Substitutions in a nanobody modelled against a Pseudomonas pyridoxamine 5'-phosphate oxidase family protein

The nanobody covered a surface of this Pseudomonas pyridoxamine 5'-phosphate oxidase family protein formed by two helices, with strands and loops between them. One helix presented a largely nonpolar face, and the other, near the N-terminus, exposed a lysine. All structures and outcomes were computed, and none was tested by experiment.

Target sequence: MIEITADMEVIIKQAILSSVVTFNENGTPNVSLKASLTVVSGGLYFIDIASPQTILNLRLNPAVEINVIDITQRRGYRFKGRALILLSNEDEFLVIANWVRAANGPEHPVHHVIKIEATSITPLLSPARVYGQSSSKSK

Starting nanobody (115 residues): QVQLQESGGGLVQAGGSLRLSCAVSGIDVKYLAMYWYRQAPGKQRELVAIIYVFGRTEYADSAKGRFTISRDNTKNTVYLQMDNLKPEDTAVYYCNADIFKTDYWGQGTQVTVSS

Here is the predicted structure of the unmutated complex.
């Protein structure tokens, strides 16, 4: 299991969306977009509200890939690993459900909380940054 | 809505102690990782202590052995016990939590340590 670094947390926090890739039963890809990718005590999580195909897929095959990109910095991370669908009485579920309700109101739905056990994390960089062209963001 | 409010700052002689409080509303404090930061005049804000959601704590080198972060779930409050205070601990102290993409900060409380 690979640790989530501070830089990864920064990127996750600054990104608007992440893509969550799962496998359909017939082996074709399924992609859903999630605004909820977050880190809690070094663990990586997202919330599902209305992606029944993603949840179906993960119950049959827990293999998952998540890409997150900070468009401003033109970089991000690819997380590959295994998904765990948390039970609603688990501590991490309760933390994240309470975060959702504190941020969005007490009636905001929280159907599933998914923990990602990353097995591989790869930086995603724009080609210009790879070839030695640094960002000229001087702030 | 989540709000944080610090209290307990003041003027103290070197070698003395203070306990800072961070009252939390809008969410039970047991669901938060809570951070104490400080900012001295002319310096950048620096991390002092962390208490993670499940209770593990971490401290900056300058705070280890002198400061203790703790949480009281019944009062919905996080504390920073500061012992053996030194003039270089003089700063505005802030409590902080983040939830998803939103940072929540208190207003800050001034700690002044005279020699």
């Amino acid at each position: 299991m690979i640790e989530i670094t501070a830089d990864m947390e920064v990127i996750i926090k600054q990104a608007i969306l992440s893509s969550v890739v799962t496998f359909n039963e017939n082996g074709t890809p399924n992609v859903s977009l999630k605004a909820s990718l977050t880190v809690v005590s070094g663990g990586l999580y997202f919330i599902d509200i209305a992606s029944p195909q993603t949840i179906l897929n993960l119950r049959l095959n827990p293999a998952v890939e998540i890409n997150v990109i900070d468009i401003t910095q033109r970089r991000g991370y690819r997380f590959k690993g295994r998904a765990l669908i948390l039970l609603s009485n688990e501590d991490e579920f309760l933390v994240i459900a309470n975060w959702v309700r504190a941020a969005n109101g007490p009636e905001h739905p929280v159907h599933h909380v998914i923990k990602i056990e990353a097995t591989s994390i790869t930086p995603l960089l724009s080609p210009a940054r790879v070839y030695g062209q640094s960002s000229s963001k001087s702030k | 809505q989540v709000q944080l409010q610090e209290s307990g700052g003041g003027l103290v002689q070197a070698g003395g102690s203070l306990r800072l409080s961070c009252a939390v509303s809008g969410i039970d404090v047991k669901y938060l990782a809570m951070y104490w930061y400080r900012q001295a005049p002319g310096k950048q804000r620096e991390l002092v202590a962390i208490i993670y959601v499940f209770g593990r704590t971490e401290y900056a080198d300058s705070a280890k052995g002198r400061f203790t972060i703790s949480r009281d779930n019944t009062k919905n409050t996080v504390y920073l016990q500061m012992d053996n205070l030194k003039p270089e601990d003089t700063a505005v102290y802030y409590c902080n939590a983040d939830i998803f993409k939103t940072d929540y900060w208190g207003q800050g409380t001034q700690v002044t340590v005279s020699s």

Residues were numbered sequentially along each chain, without an antibody numbering scheme. Each variant was made from the baseline, the best design up to that point, and compared with it.

(1) D98->E lengthened an acidic CDR3 residue that formed a salt bridge with target K13. Predicted binding came out stronger, and the variant became the baseline. E98 kept the salt bridge and also packed against K13, although binder K101 lost a hydrogen bond to the backbone of target I12. The extra methylene may have let the side chain lie more comfortably along the lysine.

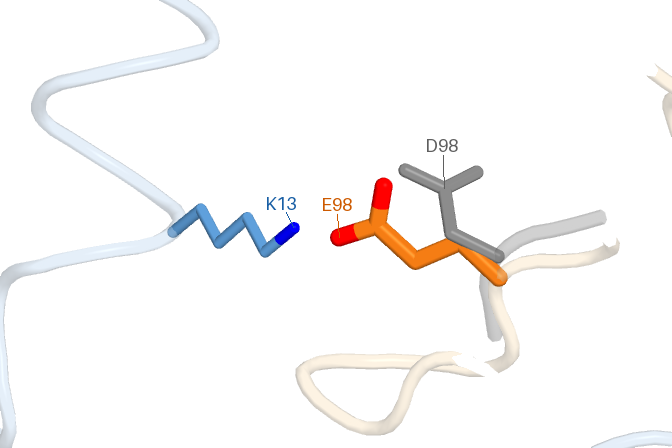
D98->E beside target K13, with the old side chain in gray, the new one in orange and target residues in blue. These views use one predicted model apiece and draw its polar contacts as dashes; a bond that most other predictions lack is treated as absent in the text.

(2) Y31->F removed the hydroxyl from a CDR1 ring that lay against target L94, V95 and N98, while its backbone hydrogen-bonded to target W99. Computed affinity held about steady, and the baseline was unchanged. F31 made the same contacts, which suggested that the hydroxyl contributed little.

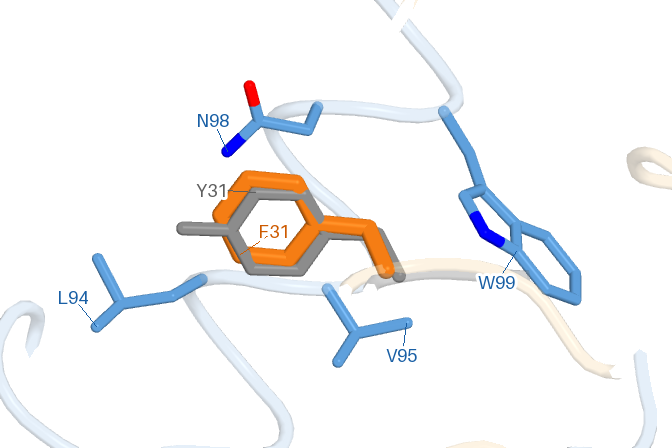
Y31->F with target L94, V95, N98 and W99.

(3) I27->F placed a ring at a CDR1 position that touched target A102. The prediction put the variant far below the baseline. F27 reached target N98 and W99 as well as A102. Binder Y52 and V53 gained contact with target S41, and binder F100 exchanged target I47 for A103. Binder D103 lost its salt bridge to target K13. The bulky ring probably shifted the whole nanobody into a poorer fit.

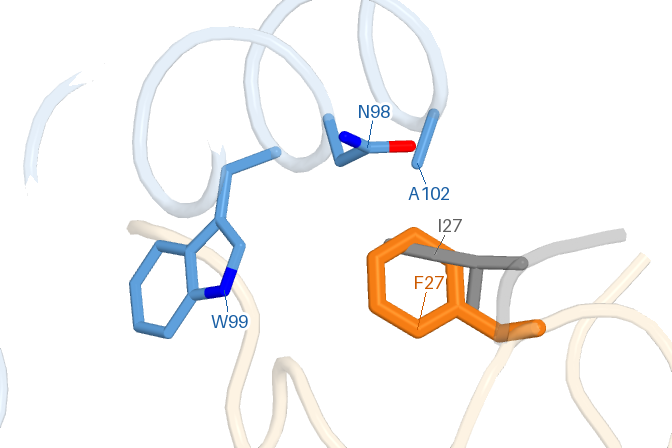
I27->F with target N98, W99 and A102.

(4) K101->E reversed the charge of a CDR3 lysine that rested on target K13 and hydrogen-bonded to the backbone of target A15 and A35. Modelled binding was far weaker, and no reliable bound arrangement emerged. A carboxylate cannot donate hydrogen bonds to backbone carbonyls, and it was probably repelled by the oxygens that had suited the lysine.

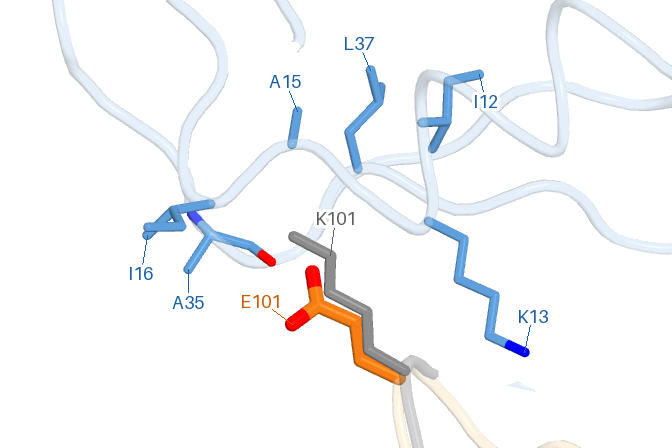
K101->E, overlaid on the baseline pose, with target I12, K13, A15, I16, A35 and L37.

(5) I27->G, F54->Y, I99->L and F100->R were combined. In the baseline, I27 touched target A102, and F54 in CDR2 lay against target S41, D91, E92 and V95. In CDR3, I99 met target W99, and F100 sat among target T38, I47, W99 and V100. Predicted affinity fell sharply, and the nanobody could not be placed with confidence. A charged arginine in the mostly nonpolar site of F100 was a plausible cause, but its effect was not isolated.

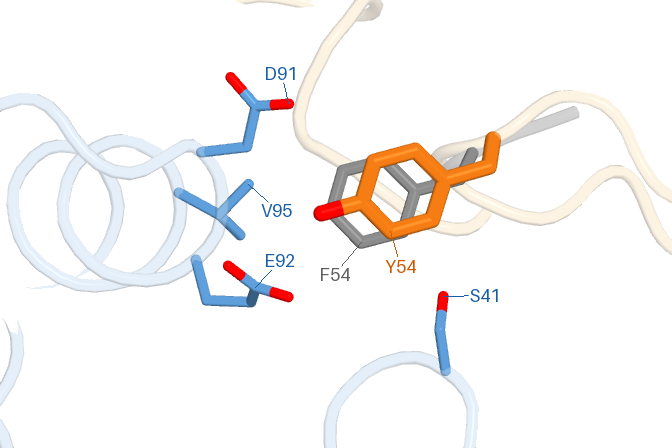
F54->Y, overlaid on the baseline pose, with target S41, D91, E92 and V95.

(6) F54->V, E98->T, I99->Y and F100->S altered the ring near target V95, the salt bridge to target K13 and both CDR3 residues that touched target W99. The variant ranked far below the baseline in the prediction, with no dependable pose. Replacing two phenylalanines with small residues probably removed much of the buried surface, although the other two substitutions may have contributed.

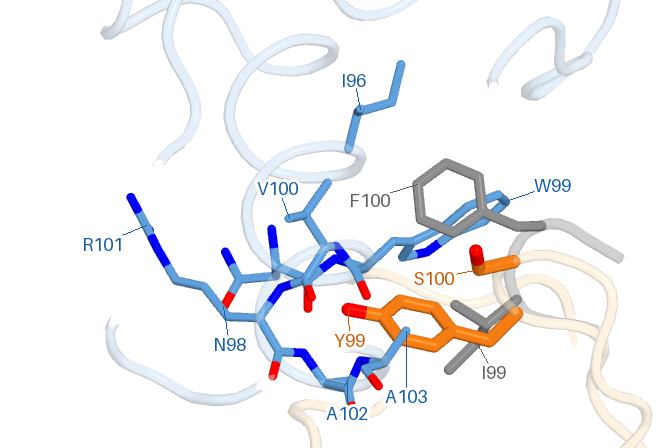
F100->S and I99->Y, overlaid on the baseline pose, with target I96 and N98 through A103.

(7) K101->L substituted a nonpolar residue for the lysine that bonded to the backbone of target A15 and A35. Predicted binding was weaker. L101 lay against target E9, I12 and K13 and made a backbone hydrogen bond to K13. Binder D103 switched its salt bridge from target K13 to K139, which binder Y37 also touched, and binder I27 reached target W99. Without the lysine amine as an anchor, the nanobody appeared to settle in a less favorable position.

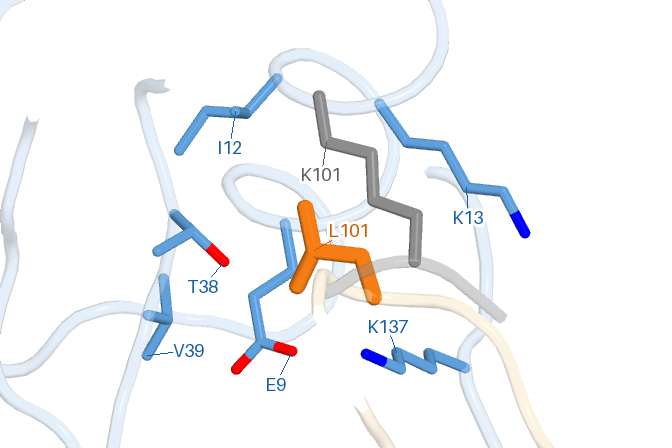
K101->L, with the earlier binder overlaid on the new pose, near target E9, I12, K13, T38, V39 and K137.

(8) I27->Y, F54->Y, F100->N and D103->Y changed the residues facing target A102, V95, I47 and K13, respectively. Computed affinity dropped steeply, and the model gave no trustworthy complex. The set put a ring at binder position 27, placed a polar amide in a nonpolar site and removed a salt bridge. Any of these could have been responsible.

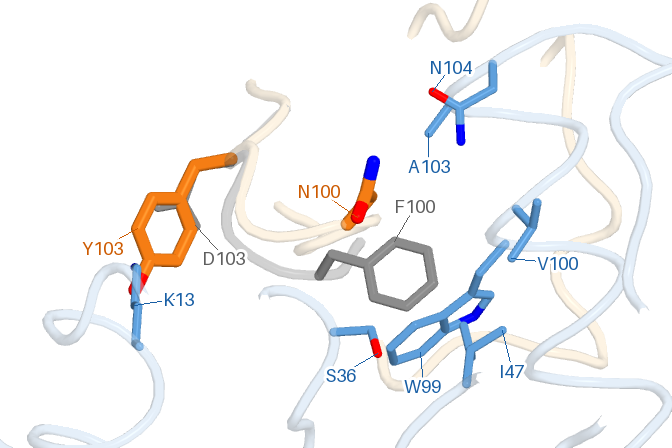
F100->N and D103->Y, overlaid on the baseline pose, with target K13, S36, I47, W99, V100, A103 and N104.

(9) Y31->L, V53->S, F54->W and F100->L replaced three residues that converged on target V95, along with the ring between target I47 and W99. The calculation placed the variant far below the baseline and left its position uncertain. Three of the new side chains were still hydrophobic, which suggested that shape mattered too, but the four effects could not be separated.

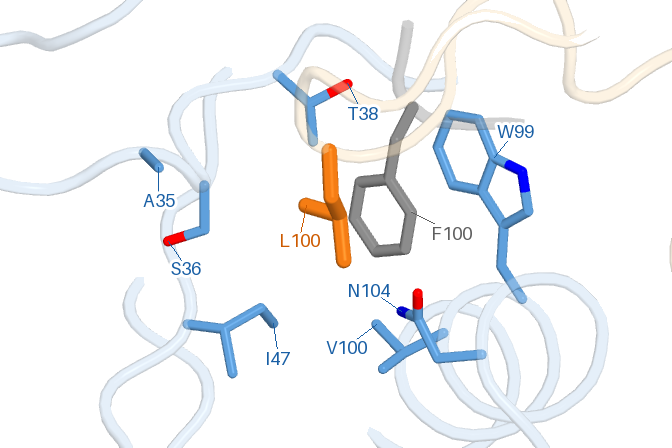
F100->L with target A35, S36, T38, I47, W99, V100 and N104.

(10) Y52->E introduced an acid at a CDR2 position that only grazed target S41. Modelled binding came out stronger, and this variant became the baseline, carrying E52 and E98. E52 remained just as peripheral as the tyrosine, so the contacts did not explain the gain.

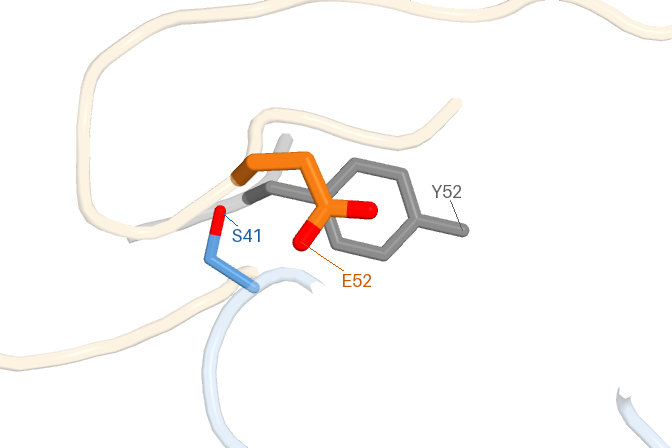
Y52->E with target S41.

(11) M34->I changed a CDR1 residue with no persistent target contact. Predicted affinity stayed about the same, and the substitution was not adopted at this step. I34 also stayed clear of the target, while binder V53 gained a contact with target V40, possibly through a small adjustment of the loops.

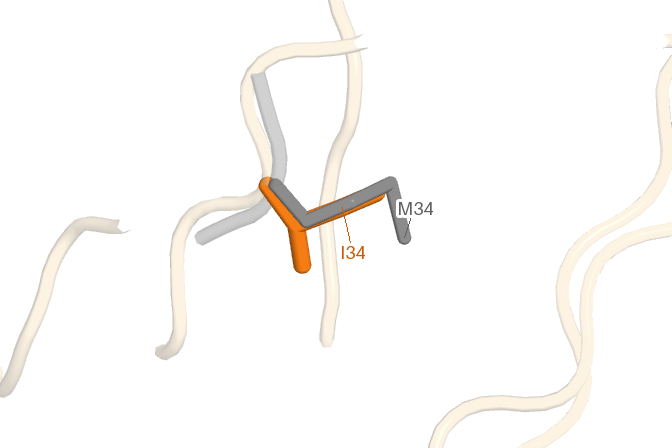
M34->I, with no target residue close enough to be drawn.

(12) I27->L rearranged the branching of the side chain that touched target A102. The prediction put it below the baseline. L27 touched both N98 and A102 of the target, so, as with phenylalanine, broader contact brought no benefit. The compact, beta-branched shape of isoleucine may have fitted this edge of the helix better.

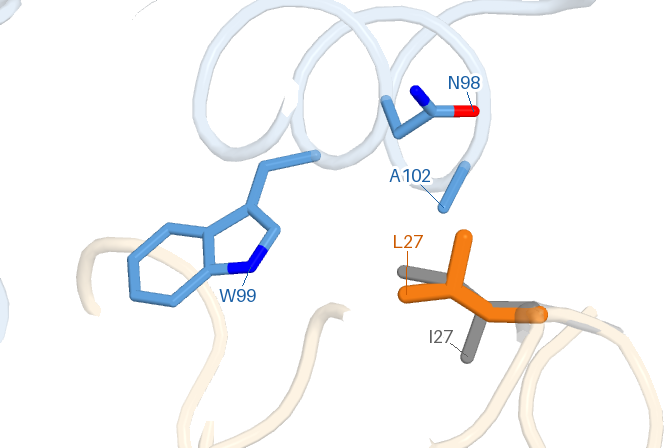
I27->L with target N98, W99 and A102.

(13) D28->E, Y31->F, M34->I and E98->S were made together. D28 and M34 had no lasting target contacts, Y31 lay on the helix at target L94, V95 and N98, and E98 formed salt bridges with target K13 and, in this baseline, K137. Predicted binding was stronger, and all four were carried into the new baseline. E28 and I34 stayed off the target, and F31 kept the contacts of the tyrosine. S98 hydrogen-bonded to target K13, and binder K101 regained its bond to the backbone of target I12. Y31->F and M34->I had each been neutral alone, which pointed to E28, S98 or a joint effect. A charge at binder position 98 was evidently dispensable.

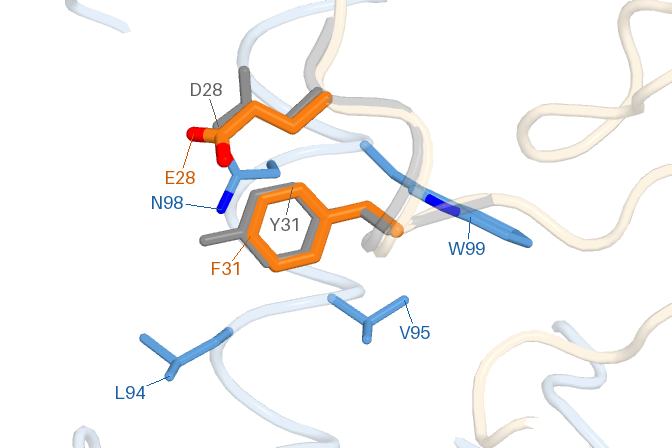
Y31->F and D28->E with target L94, V95, N98 and W99.

(14) E28->D, F31->Y, E52->Y and S98->D restored four starting residues. Beforehand, E28 had no steady contact, F31 lay on the target helix, E52 skimmed target S41 and S98 bonded to target K13. Computed affinity went down. The only contact change was that D98 formed a salt bridge with K13 in place of the hydrogen bond, which did not account for the decline. The result was consistent with the earlier benefit of E52, without isolating it.

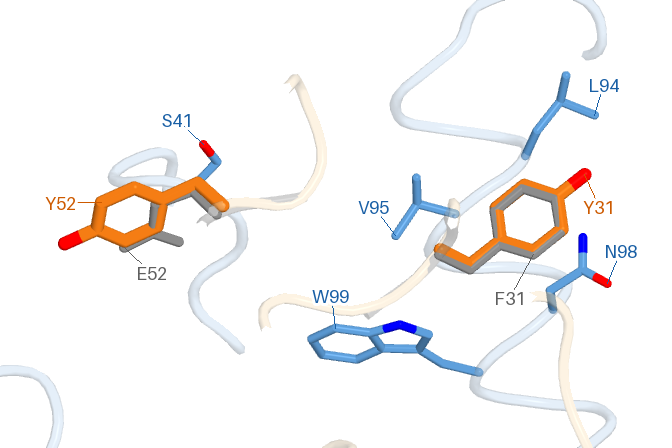
F31->Y and E52->Y with target S41, L94, V95, N98 and W99.

(15) F31->Y, L32->H, I99->M and K101->R altered three residues at or near target W99 and the lysine bonded to the backbone of target I12 and A15. The variant was predicted to fall far below the baseline, and no convincing pose was found. Arginine kept the positive charge, but its broad guanidinium group may not have fitted the lysine's site. H32 or M99 could equally have disturbed the packing around target W99.

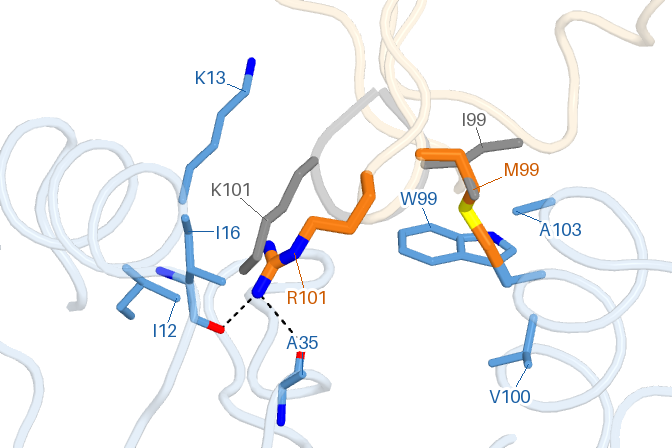
K101->R and I99->M with target I12, K13, I16, A35, W99, V100 and A103.

(16) F31->Y, V53->P, F100->I and K101->S changed the ring on the target helix, the valine touching target V40 and V95, the ring beside target I47 and the lysine bonded to the target backbone. Modelled binding was much weaker, with no well-defined complex. Losing two adjacent CDR3 anchors was a likely reason, though proline might also have distorted CDR2.

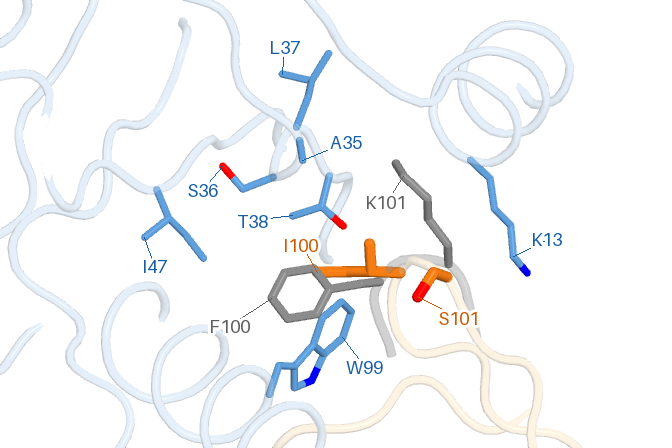
F100->I and K101->S, overlaid on the baseline pose, with target K13, A35, S36, L37, T38, I47 and W99.

(17) K101->M put a long, uncharged chain in place of the lysine that packed against target K13 and bonded to the backbone of target I12 and A15. Predicted affinity decreased. M101 touched only target I16 and made neither hydrogen bond. Together with the leucine and glutamate variants, this suggested that the site needed the terminal amine as well as length.

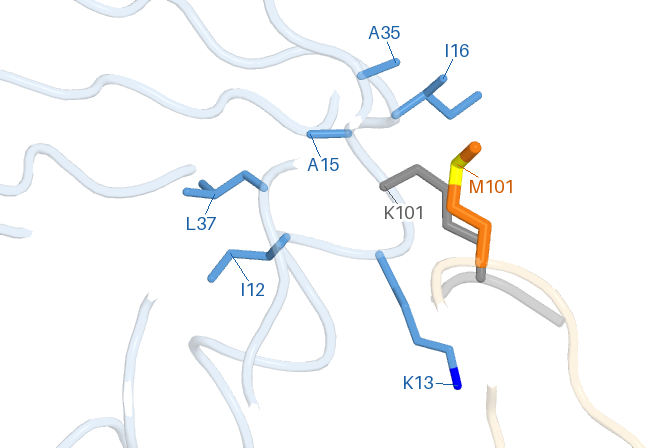
K101->M with target I12, K13, A15, I16, A35 and L37.

The best design overall was variant 13, which differed from the start by D28->E, Y31->F, M34->I, Y52->E and D98->S. Its interface was modelled with confidence, and its predicted binding was far stronger than that of the starting nanobody.

Final sequence: QVQLQESGGGLVQAGGSLRLSCAVSGIEVKFLAIYWYRQAPGKQRELVAIIEVFGRTEYADSAKGRFTISRDNTKNTVYLQMDNLKPEDTAVYYCNASIFKTDYWGQGTQVTVSS

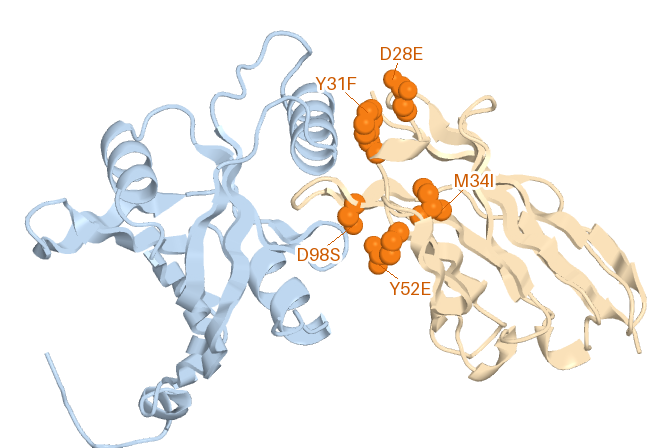
The final complex, with the target in pale blue, the binder in pale orange and side chains that differ from the start as orange spheres.

On this target, the predictions favored a binder that covered the nonpolar helix face while anchoring a lysine at the neighboring backbone. Binder K101 was the best-supported requirement, with its amine directed at the backbone around target I12 and A15. Nonpolar replacements weakened predicted binding, and an acid was far worse. Binder F100 filled the site among target T38, I47, W99 and V100, with I99 also against W99 and V53 and F54 around target V95. These four were changed only in combinations, all of which lost a reliable pose, so the predictions favored keeping them without establishing their separate contributions.

At binder position 31, either phenylalanine or tyrosine suited target L94, V95 and N98. Position 27 favored isoleucine against target A102, with leucine and especially phenylalanine best avoided. Target K13 was paired with the acid of binder D103 and a polar residue at position 98, where serine sufficed. At the rim, position 52 favored glutamate over tyrosine for reasons the contacts left open. Overall, the predictions favored adjusting these polar and peripheral positions while leaving the hydrophobic core and the lysine anchor in place.